Researcher: This site mixes greasy side chains with charged ones, so a binder has to cover the first without mismatching the second. The target is a deacetylase PdaC domain-containing protein from Anoxybacillus, and the binder is a nanobody, numbered sequentially rather than by an antibody scheme.

The target sequence is MFKQRNIWMMVLMLFILTAYSHPLHVTTKQIKYTNELMEVDLNIPIVSGSINQSFQRQVNRLLRKESLDLKREVEKQARENMAISKKEGFPYRLHAAVSNYEVTYNQHGILSIPVTLYGYTGGAHGMTVKVPNNFDFHTGKSLLLSDLFKKGTKYKQVIIDEVIAQIKKKTIYILTTPSLLCKRCRMINLII

The starting nanobody is QVQLVESGGGLVRPGGSLRLSCAASGSISRLSEMGWYRQAPGKQRELVARITSADITGYADSVKGRFTISRDNAKNAVYLQMNSLKPEDTAVYYCNALRFRLTLNDYWGQGTQVTVSS

A model of the two together, with the target as the first chain:
Amino acid sequence: MFKQRNIWMMVLMLFILTAYSHPLHVTTKQIKYTNELMEVDLNIPIVSGSINQSFQRQVNRLLRKESLDLKREVEKQARENMAISKKEGFPYRLHAAVSNYEVTYNQHGILSIPVTLYGYTGGAHGMTVKVPNNFDFHTGKSLLLSDLFKKGTKYKQVIIDEVIAQIKKKTIYILTTPSLLCKRCRMINLII
Amino acid sequence: QVQLVESGGGLVRPGGSLRLSCAASGSISRLSEMGWYRQAPGKQRELVARITSADITGYADSVKGRFTISRDNAKNAVYLQMNSLKPEDTAVYYCNALRFRLTLNDYWGQGTQVTVSS
């Protein structure tokens, strides 16, 4: 019957549309402790809910490695500095490895998770690095900066002009010029 | 410190193929990202392809479907397979590596020339 086939086709299209538009789930794995060498506080994002399971595993491996590599580097420097401190007799200063993230976009199979890595290794100040993470779960690829702009846009100049404007306002801000973004990239936060 | 050395460039006719190699002096498994950039005369350097430590790749629109980036941790090398080459692909190609840790470390090779002409 025409009516039954149309109902099943509508149900299938609804399932396809909801699966396509359904946001991914992001949860936190926290690794937190303090020992004689350092304070560790890693907030590692874990992605679930993708039909592209292979890519989800790759993304989760990358996100875990970003935080764990920070910890390993700080720990290595902490051991070296503790040994020097004992040998030369000056006070050892507790080291730190801290990672955090923010989900700045999670729609249409696009996931943006900037990760902030903070390390302290005994100097006057710690250091912070922001790692941009922009994933397209439909293609199983990362997005390049150029992918976030309409084709033919001089996107480097657009970014430079916006950075200059934000510096003049003493503000660091997310680029949100929707008319220059691709349809699938709208509302993605750019971290520079 | 990591040193990067490109090879595999040359002269090729339109529609031909080349494979670029980037050899690293140290383990690439500790690097956050590696990639290929290119610069044509009078133009800004542009990202062509990148690969993360988890084998997540990204490509410029101009090369999607024609170029493939890959890495081999055992050989400490990154490759760019370039197929269906066009005159517009003529440039110096540079290998790049990034480490996102306590500081942003950025390493560059010397470049290899790719020329696509009739």
């Amino acid at each position: 019957m025409f009516k039954q086939r149309n109902i099943w086709m509508m149900v299938l299209m609804l399932f396809i549309l909801t699966a396509y538009s359904h946001p991914l789930h992001v949860t936190t794995k926290q690794i937190k402790y303090t020992n004689e060498l350092m304070e560790v506080d890693l907030n590692i994002p874990i992605v679930s809910g993708s039909i592209n399971q292979s890519f989800q595993r790759q993304v989760n491996r990358l996100l875990r490695k970003e935080s764990l590599d920070l910890k390993r580097e700080v720990e290595k420097q902490a051991r070296e500095n503790m040994a020097i401190s004992k040998k030369e007799g000056f006070p050892y200063r507790l080291h730190a490895a801290v990672s955090n993230y923010e989900v700045t976009y999670n729609q249409h199979g696009i996931l943006s998770i900037p990760v902030t890595l903070y390390g302290y290794t005994g100097g006057a100040h710690g250091m912070t690095v922001k790692v941009p993470n922009n994933f397209d779960f439909h293609t199983g690829k990362s997005l390049l900066l150029s992918d976030l702009f309409k084709k033919g846009t001089k996107y480097k100049q657009v970014i430079i002009d916006e950075v200059i404007a934000q510096i003049k306002k003493k503000t660091i801000y997310i680029l949100t010029t929707p008319s220059l973004l691709c349809k699938r990239c709208r509302m993605i936060n750019l971290i520079i | 410190q990591v040193q990067l050395v490109e090879s595999g460039g040359g002269l090729v006719r339109p529609g031909g193929s080349l494979r670029l190699s980037c050899a690293a002096s140290g383990s690439i498994s500790r690097l956050s990202e590696m990639g290929w950039y290119r610069q044509a005369p009078g133009k800004q350097r542009e990202l062509v392809a990148r690969i993360t430590s988890a084998d997540i790749t990204g490509y410029a629109d101009s090369v999607k479907g024609r170029f493939t980036i890959s890495r081999d941790n055992a050989k400490n090398a990154v490759y760019l397979q370039m197929n269906s080459l066009k005159p517009e692909d003529t440039a110096v190609y540079y290998c790049n590596a990034l480490r996102f840790r306590l500081t942003l470390n950025d390493y560059w090779g010397q470049g290899t020339q790719v020329t696509v002409s009739s």

Modeller: All structures and outcomes here come from computation, not experiment.

Researcher: In the binder's CDR1, S29 hydrogen-bonds through its backbone to target K65. Is S29W worth pursuing?

Modeller: No, predicted binding is far worse. No reliable pose emerges, and the contacts don't explain why.

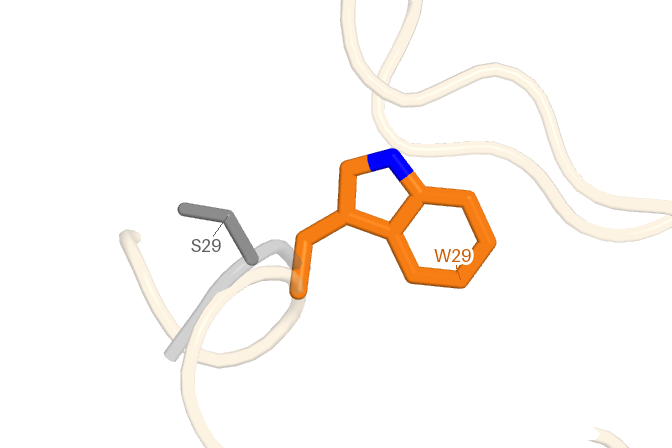
Close-up of S29W, with the old side chain gray and the new orange; target residues, blue elsewhere, are too distant to appear. Here and below, any dashes link polar atoms that lie close in one sampled model; the text goes by what most predictions agree on, which may be fewer bonds.

Researcher: The next candidate pairs A54W and Y59S in CDR2. A54 rests on target R61 and L62, with backbone hydrogen bonds to Q58 and R61, while Y59 grazes target K141, L144 and D147. The effect?

Modeller: Negative, strongly so in the prediction, with no trustworthy pose. Tryptophan may crowd the target helix, but either swap could be responsible.

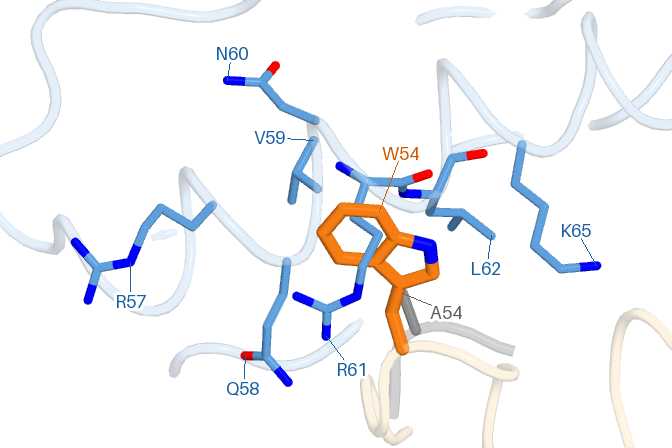
A54W beside target Q58, R61, L62 and K65.

Researcher: Take S29Q with I56T. S29 has its bond to target K65, and CDR2's I56 nestles among target F55, Q58, V59, L62, F135 and S142. Weaker or stronger?

Modeller: Much weaker, most likely, and the placement is uncertain. Small, polar threonine may serve that greasy patch poorly, though S29Q could also contribute.

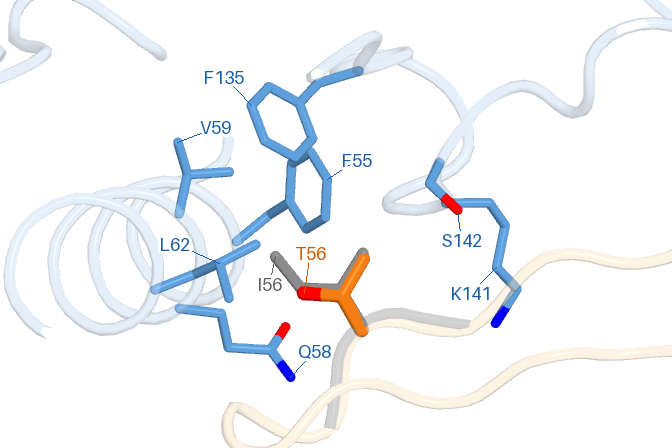
I56T among target F55, V59, L62 and F135.

Researcher: S53 lies against target K65, and CDR3's R101 packs and forms a salt bridge with target E73. Is S53W with R101A worth pursuing?

Modeller: No, it is predicted to bind far worse. Without a dependable pose, I can't separate added bulk from lost charge.

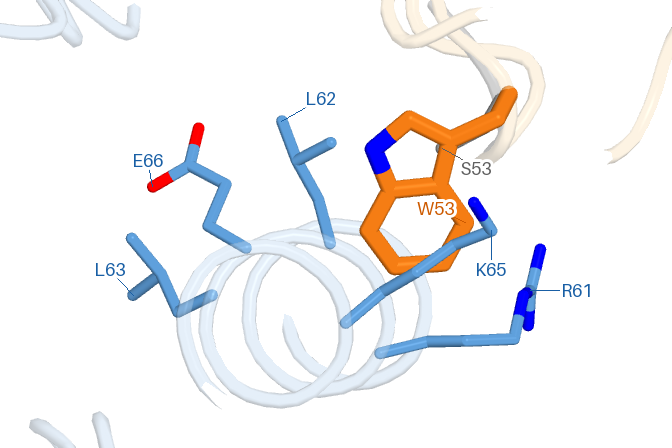
S53W near target R61, L62 and K65.

Researcher: L102 in CDR3 sits against target E73, V74, G119 and T121. What's the effect of L102R?

Modeller: Sharply negative in the model, which finds no convincing arrangement. A long, charged side chain probably fits this partly nonpolar spot badly, despite the nearby glutamate.

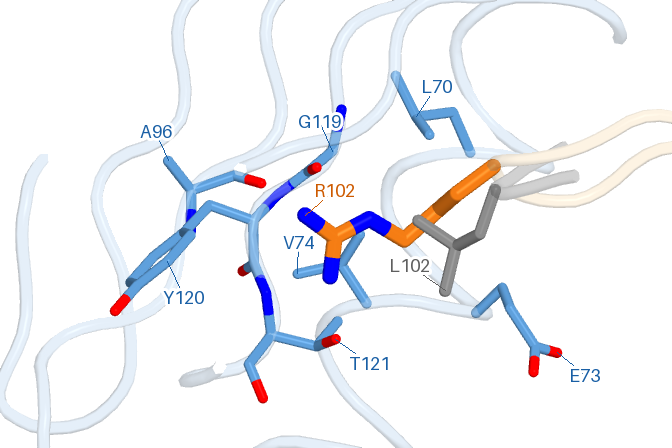
L102R near target E73, V74, G119 and T121.

Researcher: Back to A54, against target Q58, R61 and L62. Would A54V bind weaker or stronger?

Modeller: Stronger, most likely, and it becomes the best design so far. Valine keeps the packing and the backbone bond to Q58, though not the one to R61. Its extra methyl groups may fill the space against the helix better. Elsewhere, binder L102 and L104 gain target M127 and V129, while I56 loses target F135 and F100 loses V129.

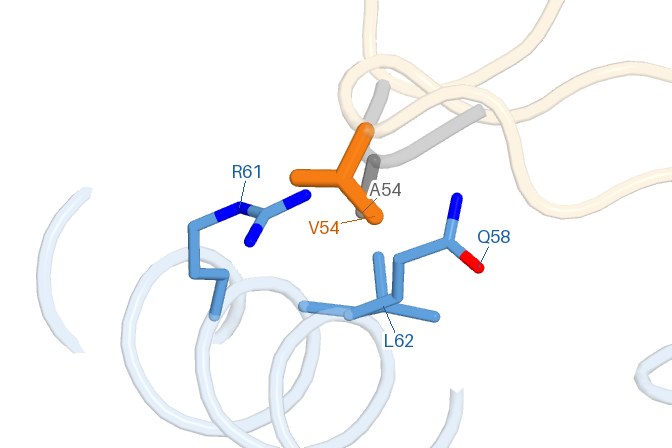
A54V against target Q58, R61 and L62.

Researcher: With V54 in place, CDR3's L98 has no lasting target contact, and R101 now leans on target V131. Is L98R with R101G worth pursuing?

Modeller: Yes, predicted binding improves, making this the best design so far. R98 only brushes target I192, and G101 lightly meets L70, E73, L117 and V129. Binder F100 gains packing on target V129 and P132. Glycine may let the loop settle closer, but this candidate can't divide the credit.

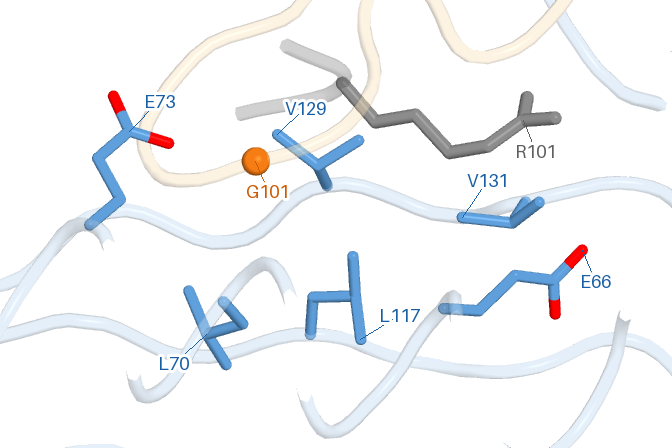
R101G near target L70, E73, L117 and V129.

Researcher: Building on that, consider T57L with L102V. CDR2's T57 hydrogen-bonds to target K141 and, through its backbone, S142. L102 has its earlier packing plus a backbone bond to target E73. The effect?

Modeller: Neutral, as computed, so neither swap is kept. L57 loses the K141 bond, and V102 trades target V74 for M127. The backbone bonds survive at both positions, which may explain the tolerance.

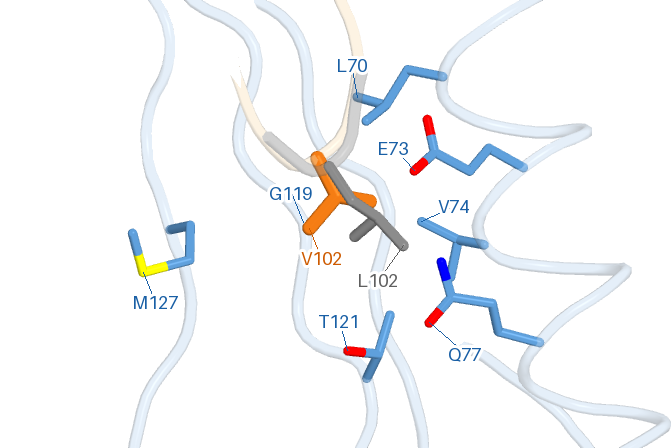
L102V near target E73, V74, T121 and M127.

Researcher: CDR3's R99 forms a salt bridge with target E73, which L102 also touches. Would R99D with L102Y bind weaker or stronger?

Modeller: Much weaker, most likely. D99 makes no stable contact. Y102 adds target L70 and M127 but loses the backbone bond to E73, and binder F100 leaves target P132. An acid near E73 could repel it, or tyrosine could displace the loop.

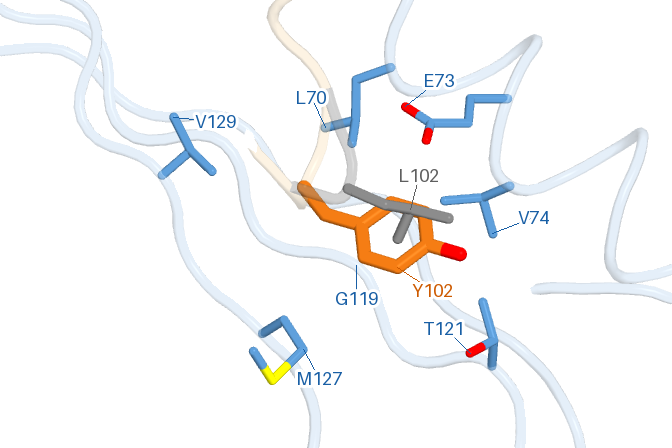
L102Y near target L70, E73, V74 and M127.

Researcher: Is R99K, at that same salt bridge with target E73, worth pursuing?

Modeller: Not for binding, which is predicted to be about unchanged, so arginine stays. Lysine hardly reaches E73, suggesting that the bridge itself is dispensable, at least while the positive charge remains.

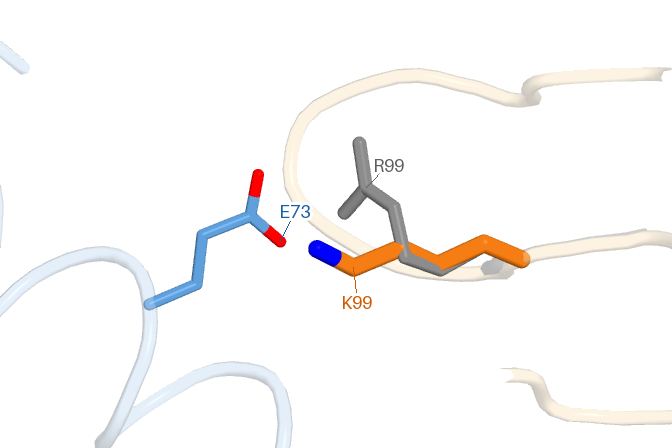
R99K with target E73.

Researcher: D55 in CDR2 now only skims target Q58. What's the effect of D55T?

Modeller: Strongly negative in the prediction, with no settled pose. So light a contact doesn't explain that. Aspartate may help shape the loop.

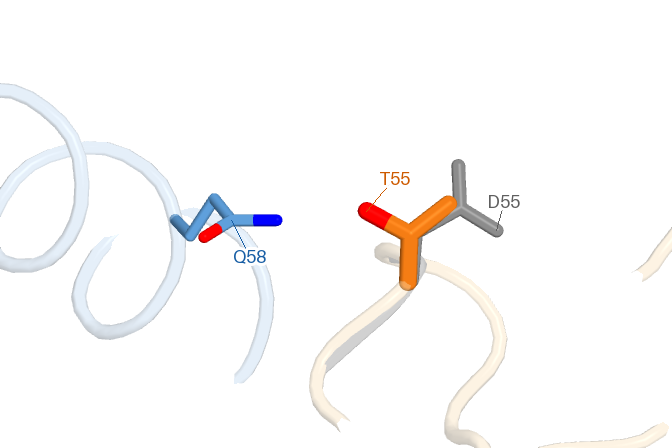
D55T beside target Q58.

Researcher: And D55P with Y59Q? D55 grazes target Q58, and Y59 grazes target L144 and D147. Weaker or stronger?

Modeller: Far weaker, most likely, again without a credible pose. Proline might distort CDR2, but Y59Q clouds the attribution.

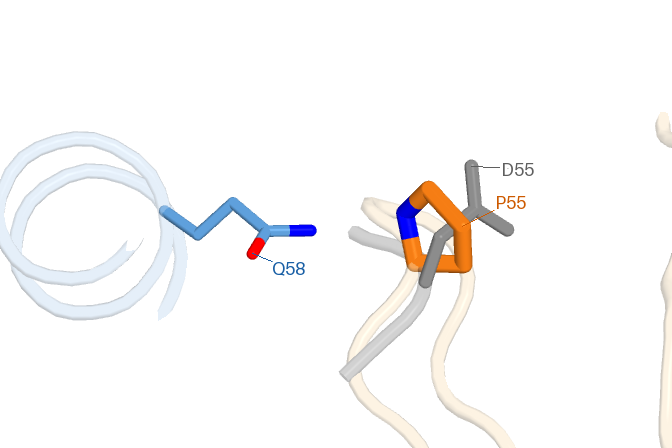
D55P beside target Q58.

Researcher: I56 still packs among target F55, Q58, V59, L62 and S142, and Y59 remains at the edge by target L144 and D147. Is I56W with Y59L worth pursuing?

Modeller: No, expected binding is far worse, and the complex can't be placed reliably. Tryptophan may overfill isoleucine's space, though neither swap is isolated.

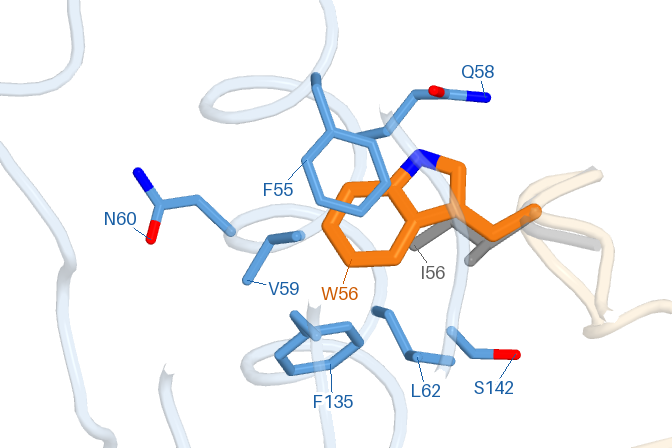
I56W among target F55, V59, L62 and F135.

Researcher: R99 pairs with target E73, and F100 covers target V129, V131 and P132. What's the effect of R99T with F100W?

Modeller: Negative, by the prediction. T99 has no persistent contact, and W100 keeps V131 and P132 but loses V129. The missing charge or the larger ring could be the cost.

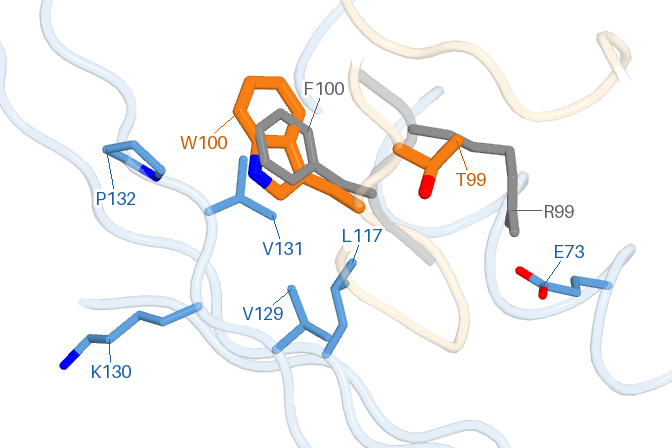
R99T and F100W with target E73, V129, V131 and P132.

Researcher: G101 lightly touches target L70, E73, L117 and V129. Would G101R, restoring the arginine, bind weaker or stronger?

Modeller: Weaker, most likely. Arginine forms salt bridges with target D69 and E73, but approaches the positive K65. Binder F100 loses target P132, and L102 loses its backbone bond to E73. This supports glycine's part in the earlier gain, perhaps because a close-fitting loop matters more than added charge pairs.

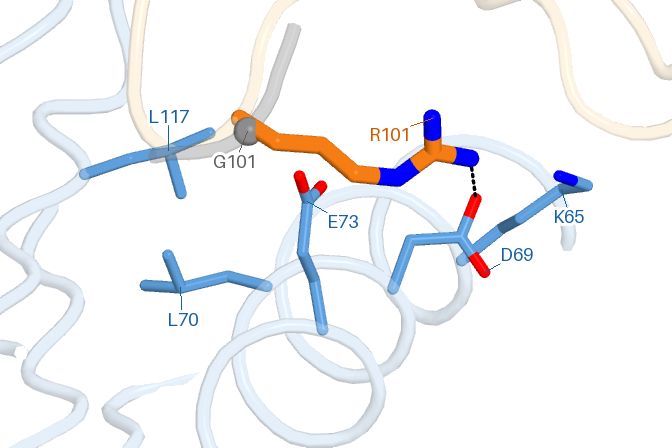
G101R near target K65, D69 and E73.

Researcher: Is G101D, at the same spot by target L70 and E73, worth pursuing?

Modeller: No, modelled binding is far worse. Aspartate sits near the like-charged E73. Binder R30 picks up a salt bridge to E73, but R99 loses its own, and F100 loses target V129 and P132. Repulsion probably compounds the cost of putting a side chain here.

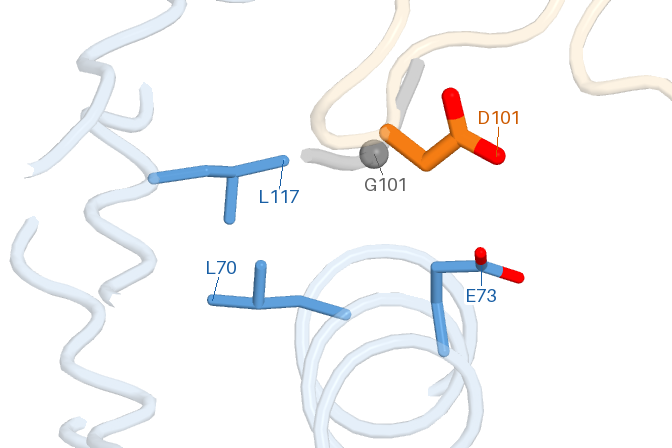
G101D near target L70, E73 and L117.

Researcher: Which design comes out best, and what does this target want?

Modeller: The best carries A54V, L98R and R101G. It is predicted to bind far better than the start, with a confidently modelled interface.

Its sequence is QVQLVESGGGLVRPGGSLRLSCAASGSISRLSEMGWYRQAPGKQRELVARITSVDITGYADSVKGRFTISRDNAKNAVYLQMNSLKPEDTAVYYCNARRFGLTLNDYWGQGTQVTVSS

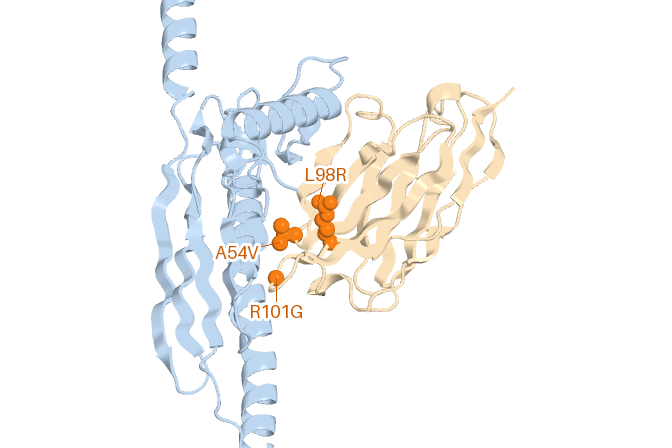
The final complex, with the target pale blue, the binder pale orange and the changed side chains as orange spheres.

Modeller: The predictions favor modest hydrophobic side chains in CDR2: V54 against target R61 and L62, and I56 among target F55, V59 and L62. They also favor keeping the binder's S29 and D55, and the backbone bonds from position 57 to target S142.

In CDR3, they favor F100 over target V129, V131 and P132, glycine at 101, a medium aliphatic residue at 102, and probably a positive charge at 99 near target E73. R98 is carried along, but its own contribution is unknown.

They argue against either charge at 101 and arginine at 102. Tryptophan also looks risky, since every candidate that adds one is predicted to bind worse, although most include a second swap.